Fitting a minibinder to a Caenorhabditis PAZ domain

How does a small helical protein grip a surface where greasy side chains lie among acids and amides? Covering nonpolar groups helps, but taking water away from a charged or polar group has a cost unless a new partner replaces it. That is the problem posed by this target, a PAZ domain-containing protein from Caenorhabditis.

Target sequence: MSLRDHLRLYHGNWMRKTDELNNLFYSRPPVTFTVYPEEEEVTGRPGILEEYIWNVRTKDPETGEMIRLTEYFRVKYGYKIKHNDEFPIFLDDNTSVLYPPEVLYVHDLGPHDHEFPNPFTIVV

Starting binder, a 64-residue minibinder: QRPLTFPEKLVSRSITIAEQTDDPESLRRQLRRIKRLLRNNGGAMSAEFKRYAREFVARAEAAQ

Predicted starting complex, target first:
């Protein structure tokens, strides 16, 4: 399940309640995501940045330069962001690197660890 | 140096967007968001950071 799928399923109109969600995410442990399409793993507390994906820049981790988020995914991965009219996500350990919620997937790394303590399935 | 709190990180990101955008509507949205965060989460921010953020908003509004 992508973070986008989770936000829509459990939080409804999530872009209208970013303050509540950011407080919730920060009150929970860090989350490990797989970033598509490269399947790279990243860990941190997610935060919602209140600006549309089509209108933000991300830090390219290889060059350190700020590049439009849509351009980064298009050039680096050949991936067209499907929901560029939504808000991007940062992780609290590296707030300059942004992700569309549609590319962040919560994945079990071990069957017993993820079956019980999935931070996004244990909301509350 | 002291790491930023999570609300300070949110404000810092909004300032960065406001500095980089050519879109006047984006600038207005970010200034509103910074003001909202200062009002609602100021207790989790240092006095120095709040002053910095308020001075940024004042400069940006004056330039509009």

All structures and binding effects described here are computed predictions, not measurements. Each round makes a substitution in the incumbent, the best design so far, and compares the result with it.

Q: The binder's Ser14, in its first helix, just grazes the target's Leu49. If we change serine 14 to tyrosine, should we expect the binder to improve?

A: No, expect no meaningful change. The tyrosine lies against the target's Leu49 and Glu50 and hydrogen bonds to the Glu50 backbone. However, the binder's Gln30 loses its own bond to that backbone, and its Leu10 and Arg29 lose some packing. The gains and losses plausibly cancel, and the starting design stays the incumbent.

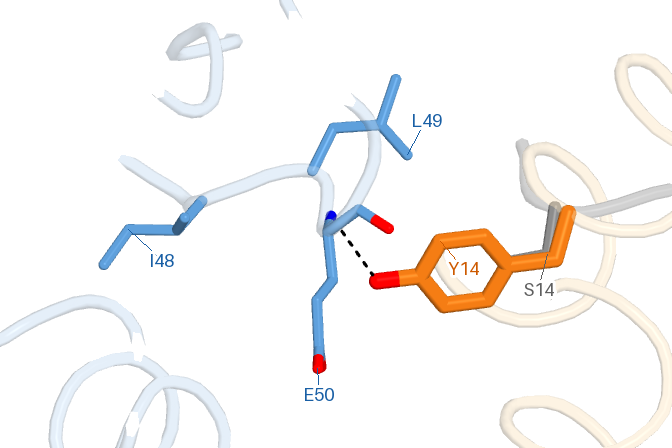
Serine 14 to tyrosine beside the target's Ile48, Leu49 and Glu50, with the old side chain gray, the new one orange and target residues blue. In every panel, a dashed line is a polar contact in that particular model; the text counts only contacts that most of the models share.

Q: In the binder's second helix, Leu37 has only a glancing contact with the target's Asp19. Does leucine 37 to phenylalanine represent an improvement in binding?

A: No, a predicted regression. The variant cannot be placed reliably on the target. A rigid ring may fit poorly here, though the slight original contact explains little.

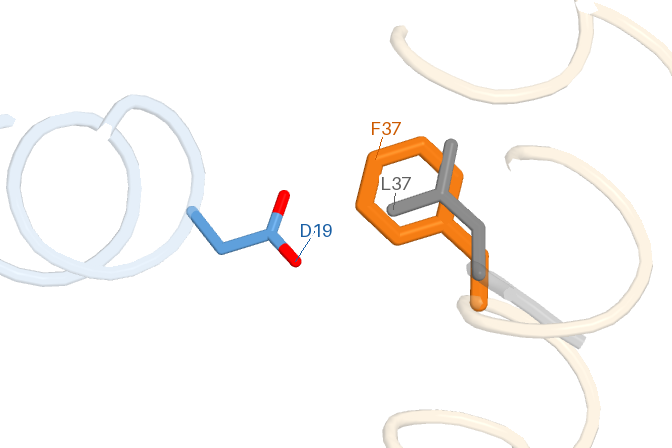
Leucine 37 to phenylalanine near the target's Asp19.

Q: The binder's Ser26, in the second helix, hydrogen bonds to the target's Glu51 and Asn55. Is it correct to say that serine 26 to asparagine outperforms the incumbent?

A: No, it is predicted to underperform badly, and its position on the target becomes uncertain. Asparagine can also form hydrogen bonds, but its larger amide may not fit where the short hydroxyl does.

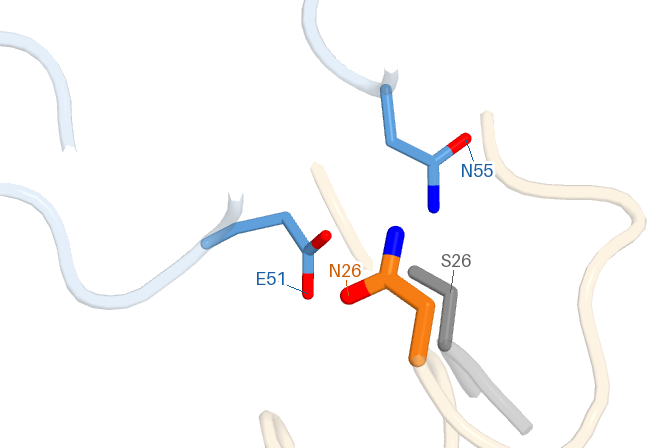
Serine 26 to asparagine with the target's Glu51 and Asn55.

Q: What consequence does serine 26 to aspartate have, at that same binder position bonded to the target's Glu51 and Asn55?

A: Predicted binding becomes much weaker, with no dependable model of the complex. Aspartate would put a negative charge beside Glu51. Since neutral asparagine also fares badly, size and geometry probably matter as well as charge.

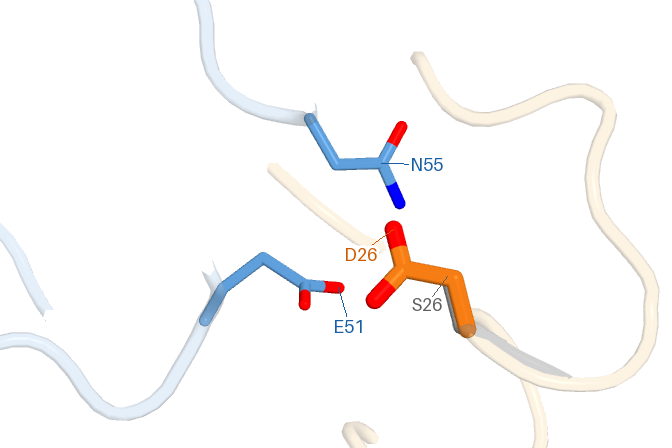
Serine 26 to aspartate, laid onto the earlier design's pose, with the target's Glu51 and Asn55.

Q: The binder's Leu10, in the first helix, rests against the target's Asn22 and Phe90. Should leucine 10 to arginine be considered a gain-of-binding variant?

A: No, it is expected to lose a great deal of binding, and no clear docking emerges. The likely cost is exchanging a compact nonpolar cover for Phe90 for a long, charged side chain that needs water.

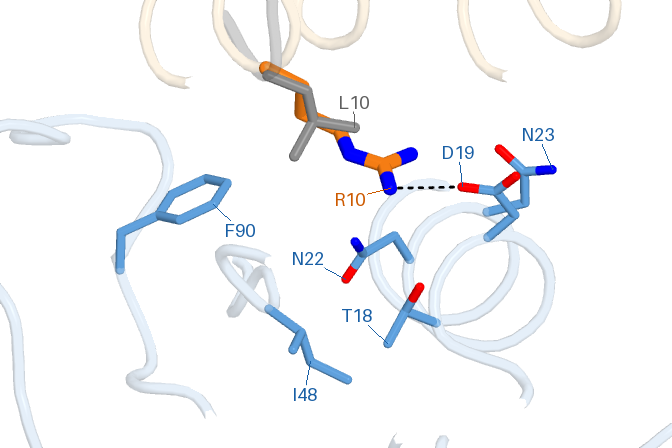
Leucine 10 to arginine among target residues including Asn22, Ile48 and Phe90.

Q: The binder's Arg29, in the second helix, forms a salt bridge with the target's Glu51 and leans on Tyr52. If we change arginine 29 to tyrosine, should we expect improvement?

A: No, expect a steep decline. The modelled placement is unreliable. Tyrosine might pack against another ring, but it cannot supply the positive charge that pairs with Glu51, which is probably the greater need.

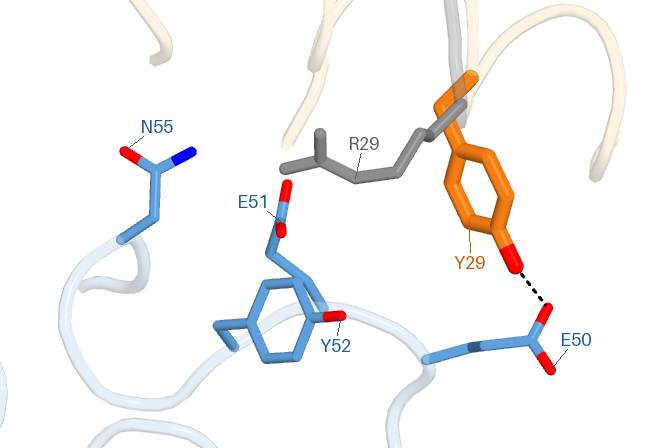
Arginine 29 to tyrosine with the target's Glu50, Glu51, Tyr52 and Asn55.

Q: Early in the binder's first helix, Phe6 nestles among the target's Asn22, Tyr26, Gly47, Phe90 and Asp92. Does phenylalanine 6 to glutamate represent an improvement?

A: No, a large predicted regression, leaving no trustworthy binding arrangement. Glutamate presumably gives up the ring's broad packing while bringing a negative charge close to Asp92.

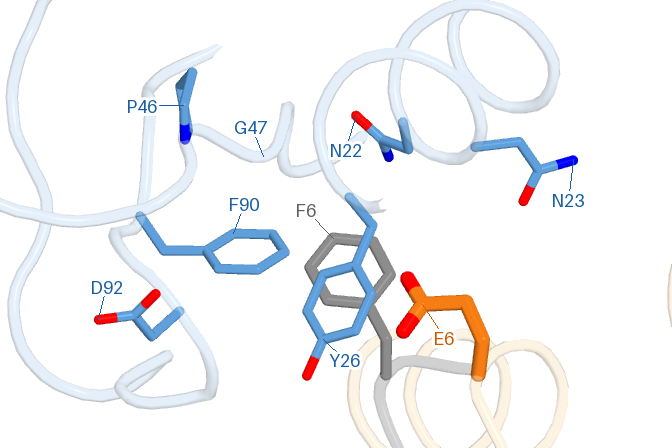
Phenylalanine 6 to glutamate among target residues including Asn22, Tyr26, Phe90 and Asp92.

Q: Is it correct to say that phenylalanine 6 to threonine, replacing the same binder ring beside the target's Tyr26 and Phe90, outperforms the incumbent?

A: No, it underperforms in the prediction, though less severely than glutamate. Its placement is also doubtful. Threonine adds no charge but is probably too small to fill the space.

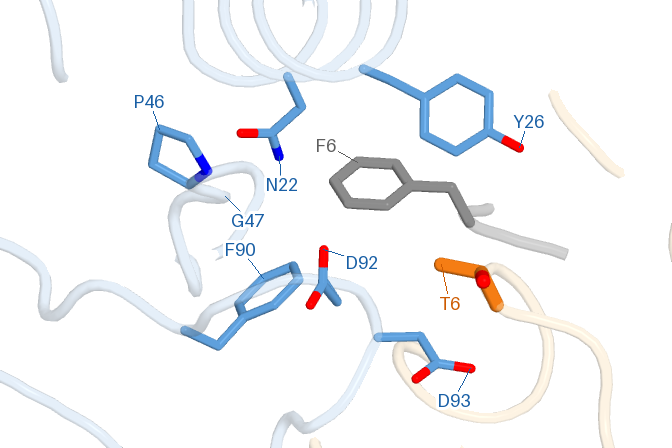
Phenylalanine 6 to threonine among target residues including Asn22, Tyr26, Gly47 and Phe90.

Q: The binder's Arg36, in the second helix, makes salt bridges with the target's Asp19 and Glu50. What consequence does arginine 36 to lysine have?

A: Predicted binding becomes stronger, and this variant becomes the incumbent. Lysine keeps the bridge to Asp19 but not to Glu50, and the binder's Leu10 slips off the target's Asn22. These losses do not explain the gain. Perhaps the smaller charged tip sits more easily near the binder's own Arg33.

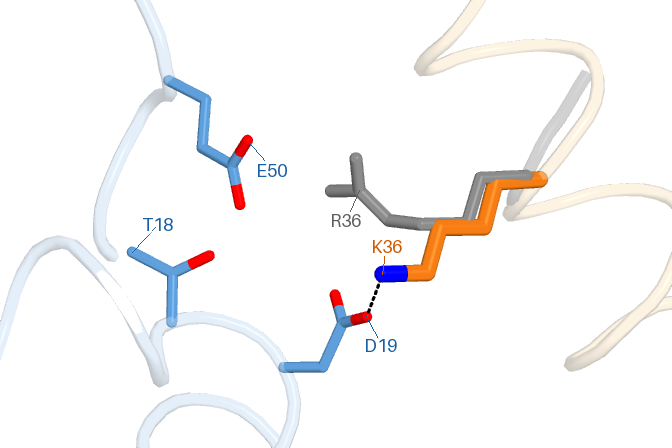
Arginine 36 to lysine with the target's Thr18, Asp19 and Glu50.

Q: The binder's Arg13, in the first helix, lies along the target's Leu49 and Thr95 and hydrogen bonds to the Thr95 backbone. Should arginine 13 to leucine be considered a gain-of-binding variant?

A: Yes, it is predicted to gain binding and is carried forward. Leucine keeps the packing on Leu49 and Thr95 and also reaches the target's Phe90. The hydrogen bond goes, as does the contact between the binder's Phe6 and the target's Gly47. Covering this greasy patch with a nonpolar side chain appears to be worth more.

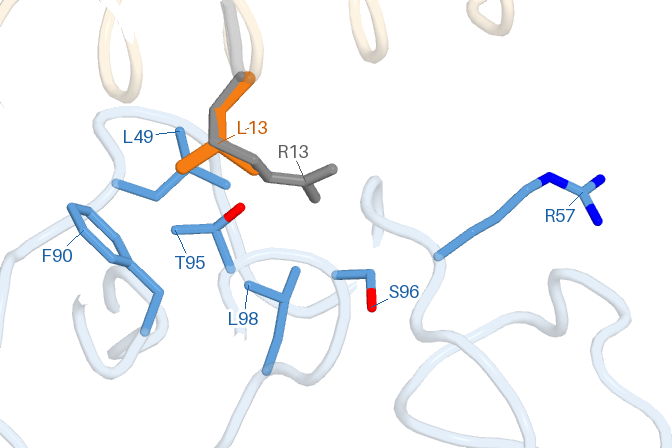
Arginine 13 to leucine among target residues including Leu49, Phe90 and Thr95.

Q: In the loop between the binder's helices, Asp23 only brushes the target's Trp54 and Asn55. If we change aspartate 23 to glutamate, should we expect improvement?

A: Yes, improvement is expected, and Glu23 joins Lys36 and Leu13 in the incumbent. The glutamate settles against Trp54, while the binder's Thr21 gains a hydrogen bond to Asn55. An extra methylene seems to provide the reach without altering the charge.

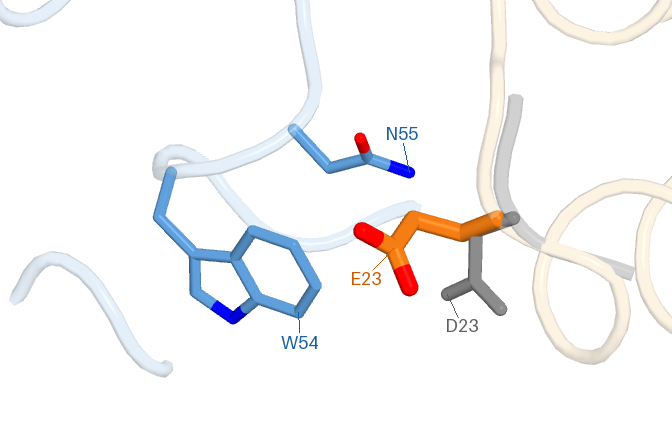
Aspartate 23 to glutamate with the target's Trp54 and Asn55.

Q: The binder's Leu13 now covers the target's Leu49, Phe90 and Thr95. Does leucine 13 to arginine, restoring the original residue, represent an improvement?

A: No, a large predicted regression. Arginine recovers the bond to the Thr95 backbone, and the binder's Phe6 picks up contact with the target's Asp92, but position 13 no longer touches Phe90. Both directions of this swap suggest that nonpolar packing matters more here than the hydrogen bond.

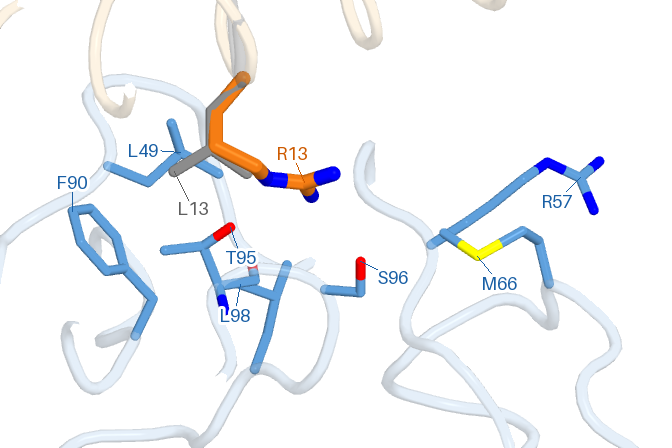
Leucine 13 to arginine among target residues including Leu49, Arg57, Phe90 and Thr95.

Q: The binder's loop residue Glu23 rests on the target's Trp54. Is it correct to say that glutamate 23 to tyrosine outperforms the incumbent?

A: No, it is predicted to fall far short, and the model cannot settle how it docks. An aromatic partner for tryptophan sounds attractive, but the ring may be too bulky here, or the loop may favor an acidic residue.

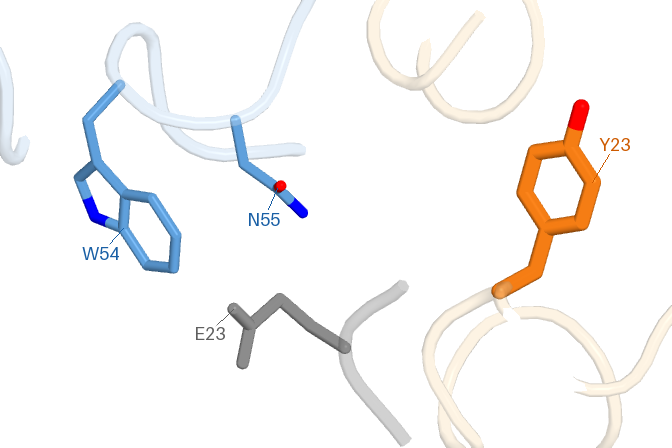
Glutamate 23 to tyrosine, laid onto the earlier design's pose, with the target's Trp54 and Asn55.

Q: The binder's Gln30, in the second helix, hydrogen bonds to the backbone of the target's Glu50. What consequence does glutamine 30 to lysine have?

A: Computed binding becomes much weaker, and the arrangement of the complex is uncertain. Nearby target acids do not guarantee a place for lysine. The neutral amide probably suits the backbone better, and another positive charge may crowd the binder's Arg29 and Arg33.

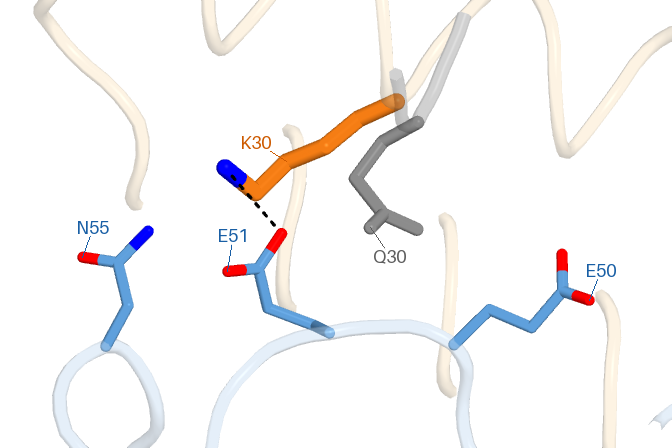
Glutamine 30 to lysine with the target's Glu50, Glu51 and Asn55.

Q: The binder's Ser26 still hydrogen bonds to the target's Glu51 and Asn55. Should serine 26 to tyrosine be considered a gain-of-binding variant?

A: No, it is predicted to lose heavily. The tyrosine drops serine's bonds and lies on the target's Trp54, while the binder's Glu23 loses Trp54 and its Thr21 loses Asn55. Added packing by the binder's Phe6 and Leu10 does not compensate. Every replacement tried here is larger than serine, which suggests a need for a small hydrogen-bonding group.

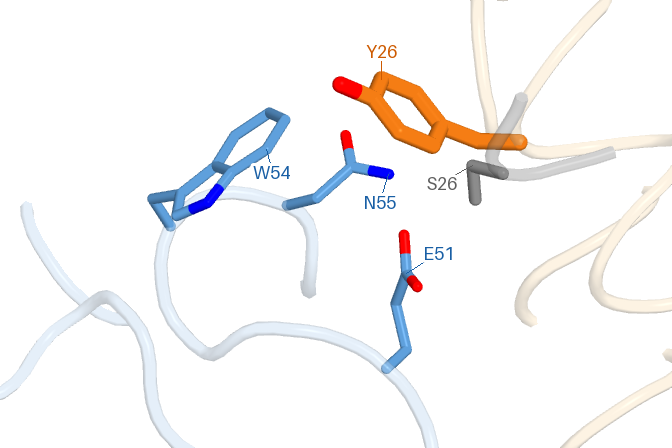
Serine 26 to tyrosine with the target's Glu51, Trp54 and Asn55.

Q: In the incumbent's second helix, Arg33 bridges to the target's Asp19 and Glu50 and also packs against Glu50. If we change arginine 33 to phenylalanine, should we expect improvement?

A: Yes, improvement is expected, and Phe33 is kept. The ring retains the packing on Glu50 without the salt bridges. Elsewhere, the binder's Phe6 gains the target's Arg45, Pro46 and Gly47, while its Thr21 and Ser26 lose their bonds to the target's Asn55. The ring may cover the carbon chain of Glu50 well and let the whole binder seat better.

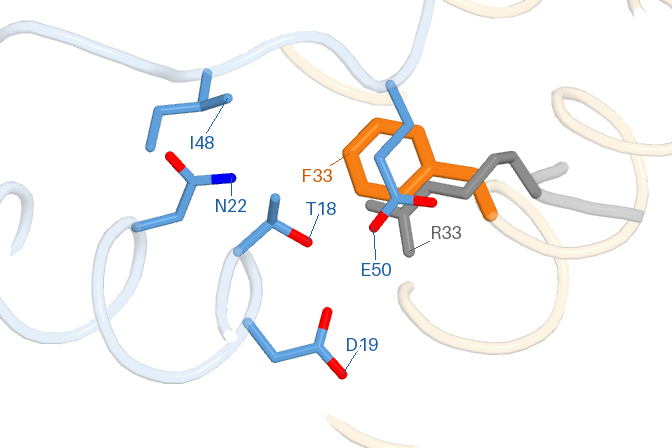
Arginine 33 to phenylalanine among target residues including Asp19, Ile48 and Glu50.

Q: The binder's Lys36 now lies against the target's Asp19 and forms salt bridges with both Asp19 and Glu50. Does lysine 36 to arginine, a return to the starting residue, represent an improvement?

A: Yes, a predicted improvement, and it becomes the incumbent. Arginine bridges the same acids. The binder's Arg29 gains packing on the target's Glu51 and loses a bond to the Glu50 backbone. Lysine was favored earlier, so context seems to decide: with the binder's Arg33 gone, the broad guanidinium group may have these acids to itself. Other positions have changed too, so this remains an inference.

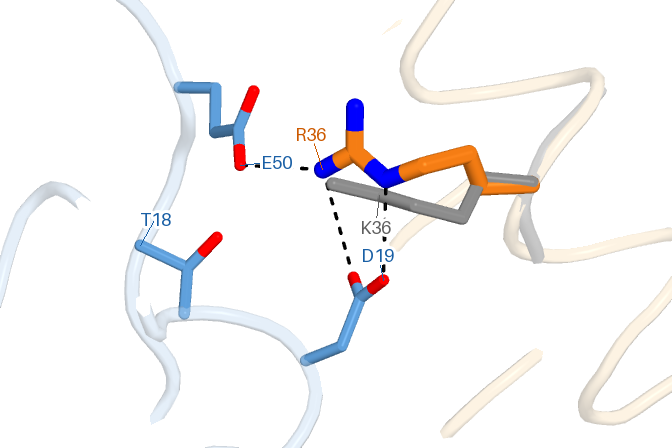
Lysine 36 to arginine with the target's Thr18, Asp19 and Glu50.

Q: The binder's Phe6 now touches the target's Asn22, Tyr26, Arg45, Pro46, Gly47, Phe90 and Asp92. Is it correct to say that phenylalanine 6 to leucine outperforms the incumbent?

A: No, it is predicted to underperform by a wide margin. Leucine reaches only Asn22, Tyr26 and Phe90, and the binder's Arg29 loses its packing on the target's Glu50. Taken with glutamate and threonine, this suggests that the site needs a large, flat ring and that being nonpolar is not enough.

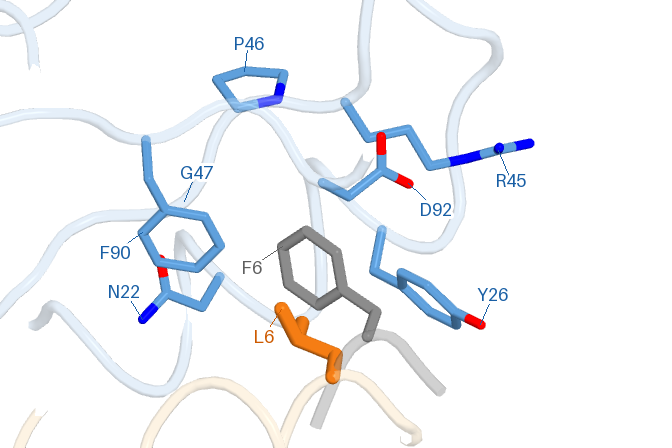
Phenylalanine 6 to leucine among target residues including Tyr26, Arg45, Pro46, Gly47 and Phe90.

Q: The binder's Phe33 lies against the target's Glu50. What consequence does phenylalanine 33 to histidine have?

A: Predicted binding becomes much weaker, so phenylalanine stays. Histidine still rests on Glu50, so the contacts alone do not explain the drop. Like arginine, it is more polar than phenylalanine and may be a poorer cover for this surface.

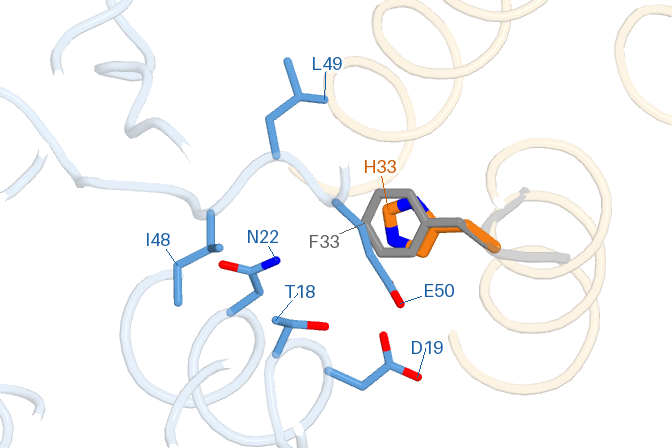
Phenylalanine 33 to histidine among target residues including Asp19, Ile48, Leu49 and Glu50.

The best design overall carries arginine 13 to leucine, aspartate 23 to glutamate and arginine 33 to phenylalanine, with position 36 back at arginine. It is predicted to bind far better than the starting design, and its interface is modelled with confidence.

Final sequence: QRPLTFPEKLVSLSITIAEQTDEPESLRRQLRFIKRLLRNNGGAMSAEFKRYAREFVARAEAAQ

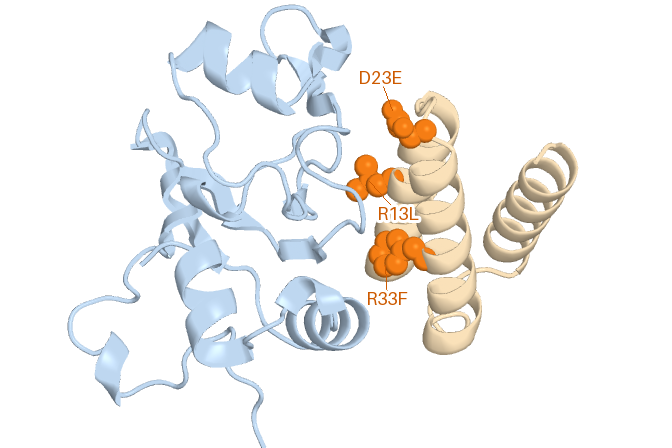
The whole final complex, with the target pale blue, the binder pale orange and side chains that differ from the start shown as orange spheres.

What does this target want from a binder? On the binder's first helix, the predictions favor a large aromatic ring at position 6, beside the target's Tyr26 and Phe90, and leucines at 10 and 13 to cover Phe90 and its neighbors. The binder's Pro7, Lys9 and Ile17 also contribute contacts, as does Asn41 on the second helix, but none was varied.

Along the second helix, the predictions favor a small hydroxyl at 26 and a positive charge at 29 for the target's Glu51, a neutral amide at 30 for the Glu50 backbone, and a nonpolar ring at 33 against Glu50. Position 36 suits a positive charge facing the target's Asp19 and Glu50, with arginine preferred in the design carrying Phe33. In the binder's loop, glutamate is the favored residue at 23, near the target's Trp54.

The predictions argue against charges at binder positions 6, 10 and 13, smaller side chains at 6, larger ones at 26, tyrosine at 23 or 29, lysine at 30, histidine at 33 and phenylalanine at 37. They also favor rechecking an earlier choice once its neighbors have changed.